Nanobody variants against a Flavobacteriaceae DUF6973 domain-containing protein

The starting design was a 116-residue nanobody (VHH) that sat against a largely helical face of a DUF6973 domain-containing protein from Flavobacteriaceae, touching it with all three CDRs and part of the framework.

Target sequence, possibly one domain of the full protein: MSVSNQHYGRSHYKNGPANAFRHAFWNYLIAKKCHLISKNKVRALIWSEKITDWHEEAFQNRELARKMDLHNNEVGRFIFLKYSSYAKNEVINILKQMTRASSKVDSNSNFANFKNKLVHIIDE

Starting design: EVQLVESGGGLVQPGRSLTLSCAASGFTSINYIMGWYRQAPGKQRELVAAIILGFTSYADSVKGRFTISRDNAKNSIYLQMNSLRPEDTALYYCAALDVDSDRKYWGQGTQVTVSS

Modelled complex:
Amino acid sequence: MSVSNQHYGRSHYKNGPANAFRHAFWNYLIAKKCHLISKNKVRALIWSEKITDWHEEAFQNRELARKMDLHNNEVGRFIFLKYSSYAKNEVINILKQMTRASSKVDSNSNFANFKNKLVHIIDE
Amino acid sequence: EVQLVESGGGLVQPGRSLTLSCAASGFTSINYIMGWYRQAPGKQRELVAAIILGFTSYADSVKGRFTISRDNAKNSIYLQMNSLRPEDTALYYCAALDVDSDRKYWGQGTQVTVSS
């Protein structure tokens, strides 16, 4: 692949605030579908966590990016629990606001300091 | 009980297309992740595409060229492979992961060879 794809293409945007939004919203949607199937919020959280953890292990291999993605996935499951009675458009707006407030992290960051908040590696 | 049978592999020229099929039996499949893996000679098996509750995911090397799909009525998944390159040459496996038990099921594989 070209050098520009590594710097400015899809891999460039993988680690910014837009990526944080995508991971949280994806996990919210997965958790909702799991809840529709299981009729049980606890089982929905377990299933959605297993599904999205598997995805991150299967398709990601950078340690910091993996930690970021797993963290933002967990935030999405938190959003499912907190805003389960909200319409999807309301949740999208909440996540957009959280994305604007996303915190930059690096390999030295303690992710516990960002519980229920979105994080990213590369400012956009 | 669970069986996955792949078909559709073959020898094709670069730039051409193939469609792989995987017929599944023994599933009551809502809780399974299904996908396509591939293994080139001397390489480790890698996940190429997965389909989970209607959401699809792809390895970066195949995004925009490959499309995974599922037909629940036929209990089958498919991999549409466009713009094939020599580096796509591999044995392609259909796979399923039972989310509750973490058990993996594998097909026997179908060979795809992309060569002039």
């Amino acid at each position: 692949m070209s050098v520009s794809n590594q710097h400015y293409g899809r891999s460039h945007y993988k680690n910014g605030p837009a990526n944080a939004f995508r991971h949280a919203f994806w996990n919210y949607l997965i958790a909702k579908k799991c809840h529709l199937i299981s009729k049980n919020k606890v089982r929905a959280l377990i299933w959605s966590e297993k599904i999205t953890d598997w995805h991150e292990e299967a398709f990601q291999n950078r340690e910091l990016a993996r930690k970021m993605d797993l963290h933002n996935n967990e935030v999405g499951r938190f959003i499912f629990l907190k805003y389960s009675s909200y319409a999807k458009n309301e949740v999208i707006n909440i996540l957009k606001q959280m994305t604007r407030a996303s915190s930059k992290v690096d390999s030295n960051s303690n992710f516990a300091n960002f519980k229920n908040k979105l994080v990213h590696i590369i400012d956009e | 009980e669970v069986q996955l049978v792949e078909s559709g592999g073959g020898l094709v020229q670069p730039g051409r297309s193939l469609t792989l099929s995987c017929a599944a039996s023994g599933f009551t499949s809502i809780n399974y992740i299904m996908g396509w893996y591939r293994q080139a000679p001397g390489k480790q098996r890698e996940l190429v595409a997965a389909i989970i509750l209607g959401f699809t995911s792809y390895a970066d090397s195949v995004k925009g060229r490959f499309t995974i799909s599922r037909d629940n009525a036929k209990n089958s998944i498919y991999l549409q492979m466009n713009s094939l390159r020599p580096e796509d040459t591999a044995l392609y496996y259909c796979a399923a992961l039972d989310v509750d038990s973490d058990r993996k099921y594998w097909g026997q594989g179908t060979q795809v060879t992309v060569s002039s």

No experiment stands behind the structures or binding outcomes here; all are predictions. Numbering is sequential along each chain rather than by an antibody scheme, and residues belong to the binder unless marked as the target's.

In CDR1, I30 lay against target I37, N31 against target W47, and I33 against target I51 and W54. L47, A50, I52 and L97 also gathered around target W54. In CDR2, L53 made a backbone hydrogen bond to target K33, F55 rested on target W26, L29, I30 and K33, and S57 hydrogen-bonded to target H55. In CDR3, V99 met target W47, K50 and I51, and D100 hydrogen-bonded to target W47. Framework D60 formed a salt bridge with target K14. Each mutant was made from the current lead, initially this design, and compared with it.

1. The prediction for S57T was that binding went down. S57, in CDR2, had hydrogen-bonded to target H55 and rested against target H55 and F59. With threonine, the binder could not be placed reliably, so there were no new contacts to read. Threonine keeps the hydroxyl but adds a methyl group near the backbone, which may have crowded this spot. The starting design remained the current lead.

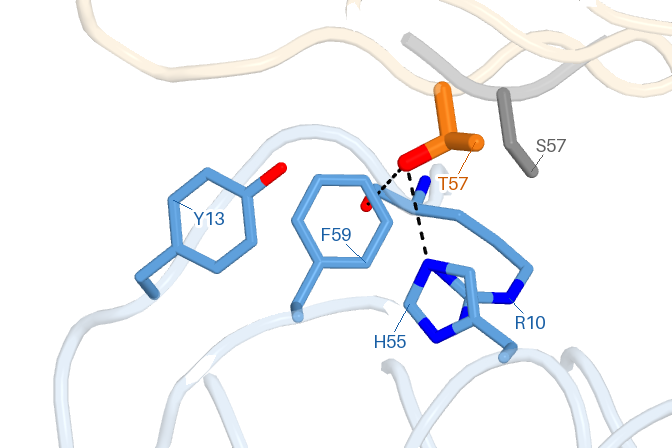
S57T near target R10, Y13, H55 and F59, with the old side chain in gray, the new one in orange and target residues in blue. Here and below, any dashes link polar atoms that lie close in one sampled model; the text goes by what most predictions agree on, which may be fewer bonds.

2. L97Y vs. the current lead in predicted binding: advantage to the mutant. This CDR3 position leaned on target W54 both before and after the swap. An aromatic ring offers tryptophan a broader, flatter partner than leucine does, which plausibly explained the gain. Elsewhere, I52 traded target I51 for target W26, S57 lost touch with target F59, and V99 lost its backbone hydrogen bond to target K50. L97Y was carried forward.

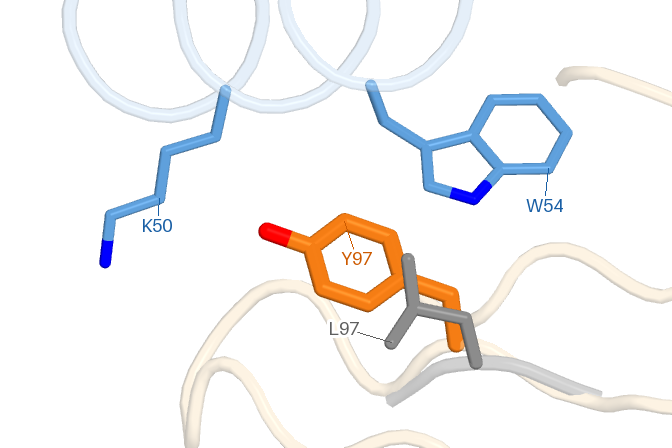
L97Y beside target K50 and W54.

3. N31S was tried; modelled binding to the target held about steady. N31, in CDR1, had touched target W47, whereas the shorter serine made no consistent contact. S57 regained target F59, and I52 lost target W26. The polar asparagine apparently drew little benefit from lying against the tryptophan, since losing that contact made little difference. The swap was not kept.

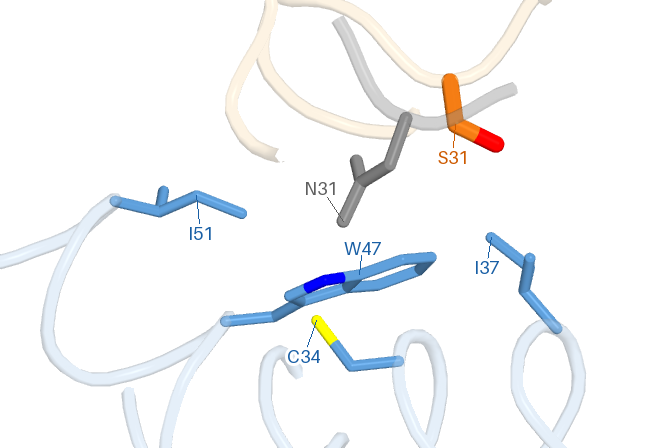
N31S with target C34, I37, W47 and I51.

4. With F55L, the binder was predicted to hold the target far less firmly. The F55 ring in CDR2 had covered target L29, I30 and K33 along a helix, and the leucine mutant had no dependable pose. Leucine is also hydrophobic, so the result suggested that this patch needed the size or flat shape of a ring. F55 stayed.

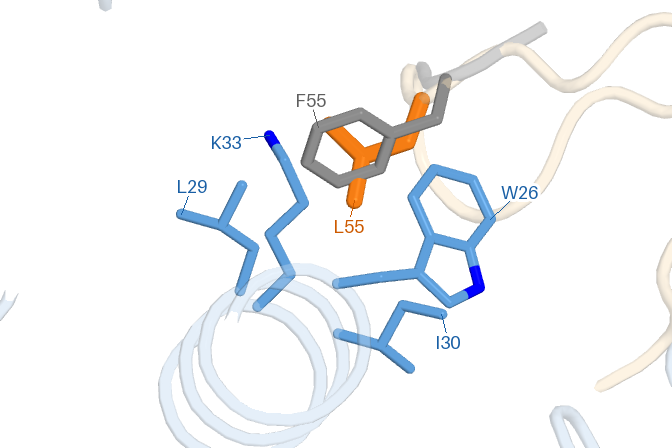
F55L with target W26, L29, I30 and K33.

5. In the I52D mutant, computed recognition of the target was far poorer. In the current lead, I52 of CDR2 sat among the rings of target W26, W54 and H55. No convincing bound arrangement emerged with aspartate. The swap probably both removed nonpolar packing and put a charge where shedding water would be costly. I52 was retained.

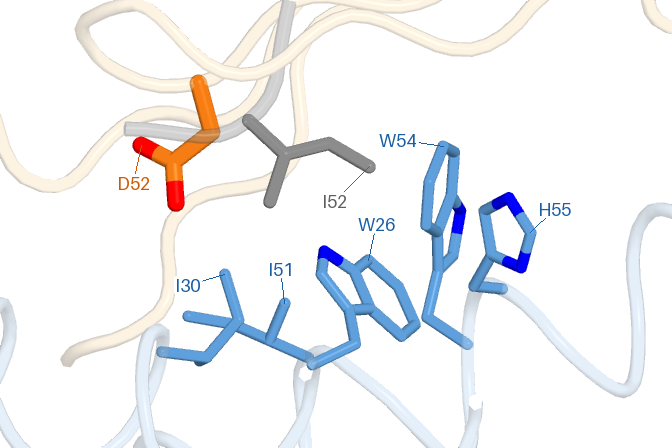
I52D, laid onto the earlier design's pose, with target W26, I30, I51, W54 and H55.

6. F55Y was likely a wash for binding, by prediction. Tyrosine lay on target L29, I30 and K33 just as phenylalanine had, and its hydroxyl found no new partner. Taken with F55L, this pointed to the aromatic ring as the useful feature at this position. The current lead was unchanged.

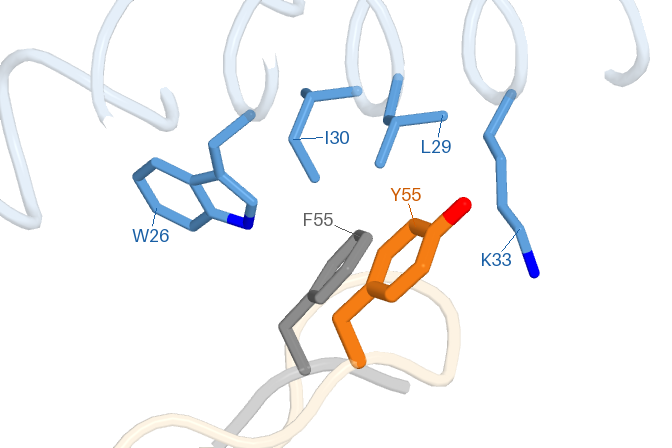
F55Y against target W26, L29, I30 and K33.

7. The call for L53E was that predicted binding went sharply down. L53, in CDR2, had nestled against target I30 and K33 and made a backbone hydrogen bond to that lysine. The glutamate mutant could not be positioned with confidence. An acid beside a lysine can look attractive, but the site seemed to favor nonpolar contact, perhaps with the hydrocarbon stem of the lysine. The swap was dropped.

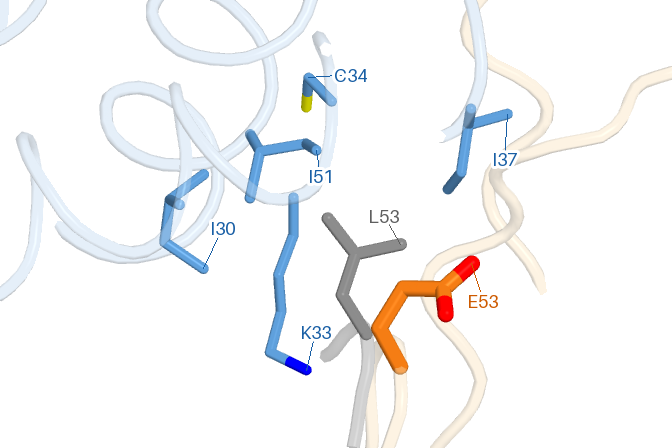
L53E, laid onto the earlier design's pose, with target I30, K33, C34, I37 and I51.

8. D102S vs. the current lead in modelled binding: advantage to the mutant. D102, in CDR3, had no lasting contact with the target, while serine hydrogen-bonded to target K50. V99 and D100 both gained backbone hydrogen bonds to the same lysine, and binder I30 picked up target W47. The small neutral residue may have let the loop settle closer, even though it gave up a negative charge near a positive one. D102S joined L97Y in the current lead.

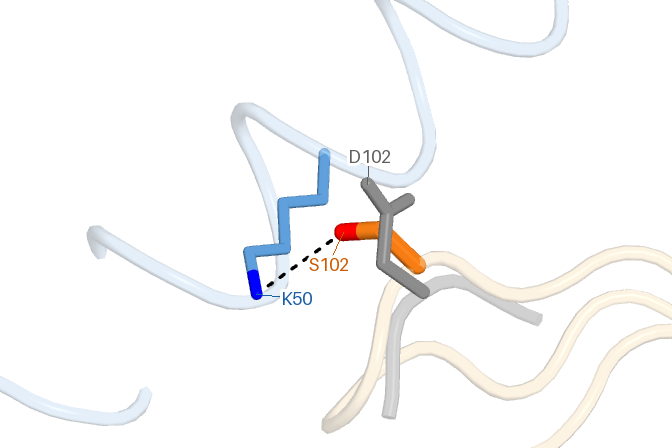
D102S next to target K50.

9. The reversal Y97L was tried; computed binding to the target dropped steeply. Leucine still touched target W54, as tyrosine had, but binder I30 lost target W47 and I52 lost target H55. Tyrosine had thus outranked leucine both with and without D102S, supporting the idea that a ring suited target W54 better at this position. Y97 stayed.

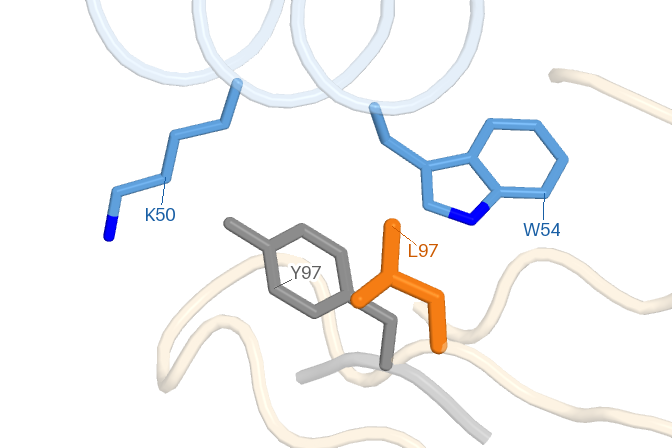
Y97L beside target K50 and W54.

10. With A59F, the binder was expected to hold the target about as firmly. Binder A59, in CDR2, had only grazed target F59, a loop residue. The new phenylalanine made real contact with it, and F55 gained target W26. The contacts did not explain why this extra packing brought no benefit. The swap was not carried forward.

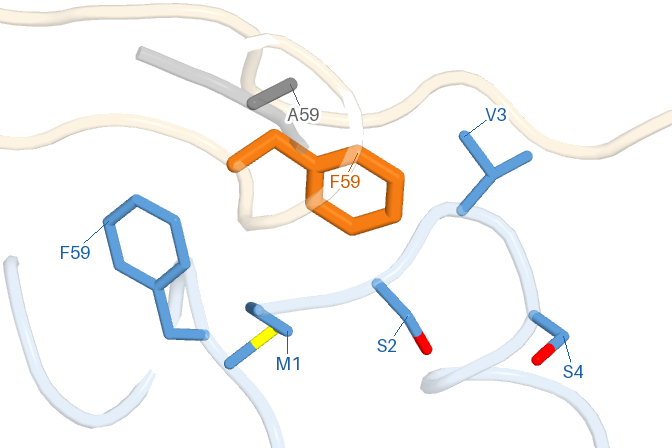
Binder A59F with target M1, S2, V3, S4 and F59.

11. In the N31L mutant, predicted recognition of the target was better. Leucine lay on target W47, as asparagine had. The two are similar in size, but leucine presents a wholly nonpolar surface to the ring. That reading also fitted N31S: a polar residue seemed to add little here, whether or not it reached. Elsewhere, F55 gained target W26, and I52 moved its contacts from target W54 and H55 to target I51. N31L was added to the current lead.

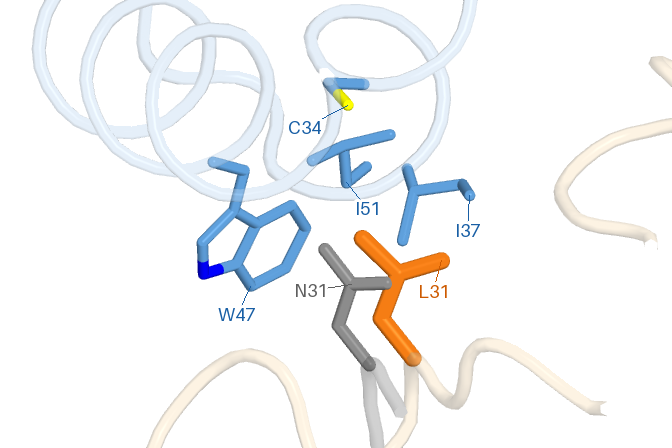
N31L with target C34, I37, W47 and I51.

12. S57R was likely a setback for binding, as modelled. Arginine lay along target H55 and F59 but lacked the hydrogen bond that serine had made to the histidine. I52 exchanged target I51 for target W26 and W54, L53 gained target I30, and binder I30 lost target I37. Since threonine had also fared worse, the position appeared to prefer a very small hydrogen-bonding side chain. S57 was kept.

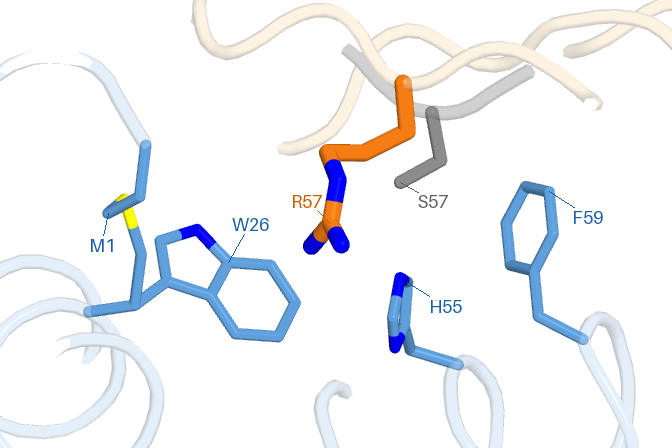
S57R with target M1, W26, H55 and F59.

13. The call for L53Q was that computed binding went far down. Glutamine still touched target K33 and also reached target I37, but the backbone hydrogen bond to the lysine was gone. Because glutamine is neutral, charge alone was unlikely to explain the earlier L53E result. More probably, either polar side chain was a poor match for this largely nonpolar spot. L53 remained.

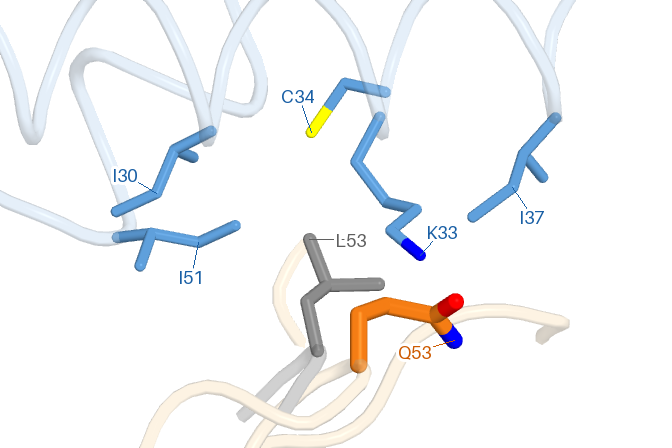
L53Q with target I30, K33, C34, I37 and I51.

14. A50I vs. the current lead in predicted binding: a large advantage to the current lead. A50, in CDR2, had touched only target W54, and isoleucine added target H55 and F59. I52 also gained target H55, and L53 gained target I30. However, framework L47 came off target W54, and L53 lost its backbone hydrogen bond to target K33. The extra bulk seemed to act as a wedge, making contacts at the cost of more valuable ones. The swap was discarded.

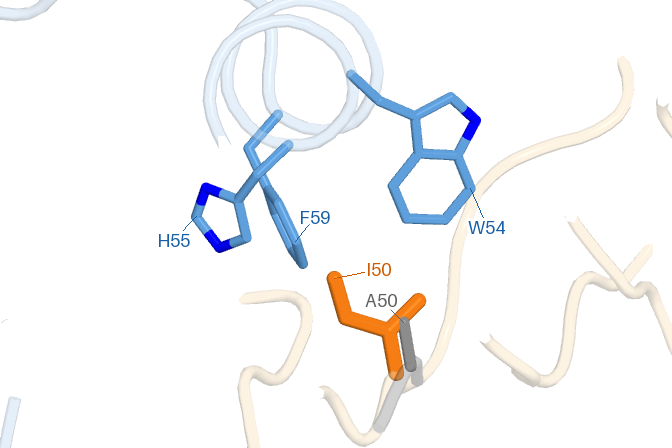
A50I with target W54, H55 and F59.

15. I33Y was tried; modelled binding to the target fell sharply. I33, in CDR1, had bridged target I51 and W54, whereas tyrosine kept only the tryptophan and the binder shifted its pose. K104 came onto target W54, both L47 and A50 left it, and D100 lost its backbone hydrogen bond to target K50. The ring was probably too large for the space that isoleucine filled. I33 stayed.

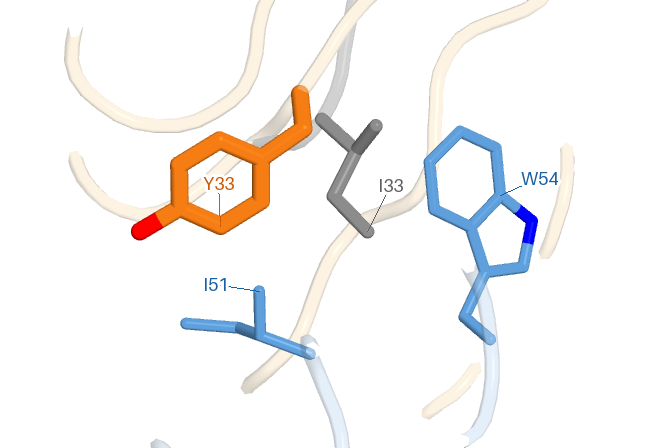
I33Y beside target I51 and W54.

16. With A50L, the binder was predicted to hold the target much less firmly. Leucine kept alanine's contact with target W54 and added target F59, while L47, I52 and L53 gained target A58, H55 and I30, respectively. The losses matched those of A50I: L47 left target W54, and the backbone hydrogen bond from L53 to target K33 disappeared. Two differently branched side chains with the same effect implicated size more than shape. A50 was retained.

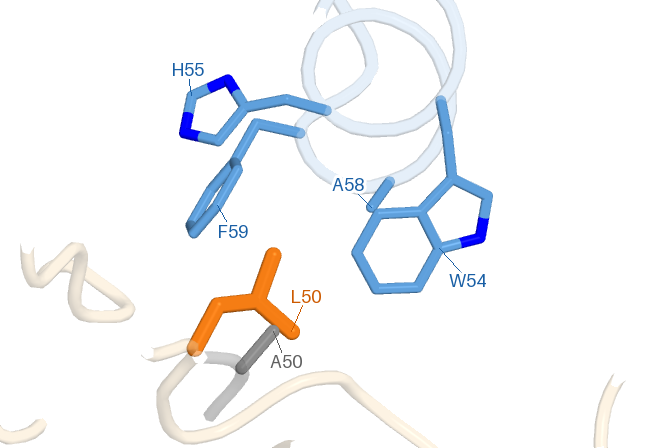
A50L with target W54, H55, A58 and F59.

17. In the I33V mutant, computed recognition of the target was intact, about level with the current lead. Valine bridged target I51 and W54 as isoleucine had. L47 gained target A58, and S102 recovered a hydrogen bond to target K50 that the current lead no longer showed. The position seemed to tolerate a slightly smaller aliphatic residue far better than a large ring. The swap was not adopted.

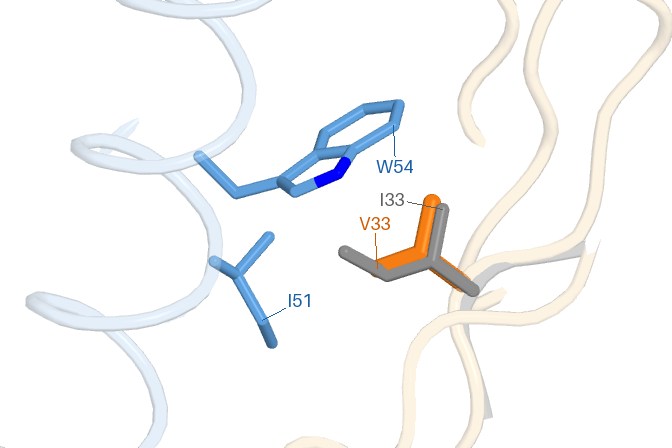
I33V beside target I51 and W54.

The best design overall was mutant 11, carrying N31L, L97Y and D102S. It ranked far above the starting design in predicted binding, and its interface was modelled with confidence.

Final design: EVQLVESGGGLVQPGRSLTLSCAASGFTSILYIMGWYRQAPGKQRELVAAIILGFTSYADSVKGRFTISRDNAKNSIYLQMNSLRPEDTALYYCAAYDVDSSRKYWGQGTQVTVSS

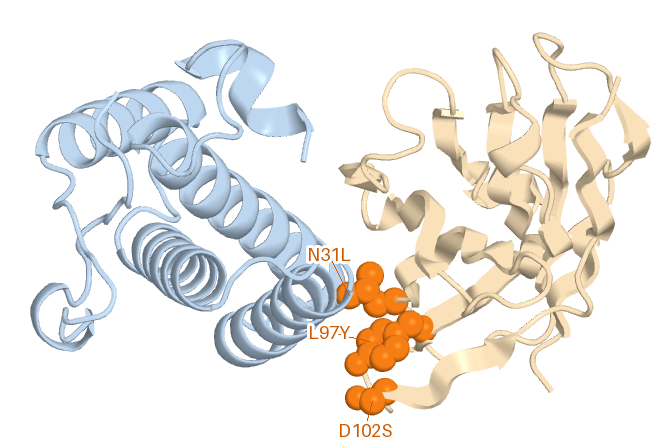
The whole final complex, with the target in pale blue, the binder in pale orange and the side chains changed by N31L, L97Y and D102S as orange spheres.

The predictions favored a closely fitted, mostly nonpolar surface over the target's helices. Around target W54, they preferred tyrosine to leucine at binder position 97, a compact aliphatic residue (isoleucine or valine) at 33, a small alanine at 50, and hydrophobic isoleucine over aspartate at 52. Along target W26 to K33, they favored an aromatic ring at 55, either phenylalanine or tyrosine, and leucine at 53 with its backbone hydrogen bond preserved. Against target W47, leucine was the best residue tried at 31.

The favored polar residues were small: serine at 57 to pair with target H55, and serine rather than aspartate at 102. The hydrogen bond from S102 itself came and went, so its value may have lain in helping V99 and D100 make their backbone bonds to target K50.

The predictions argued against extra bulk at 33, 50 and 57, acidic residues at 52 and 53, glutamine at 53, and trading the ring at 55 or 97 for leucine. Added contact alone was a poor guide: it made no clear difference at 59, and at 50 it came with the loss of neighboring interactions and much weaker predicted binding.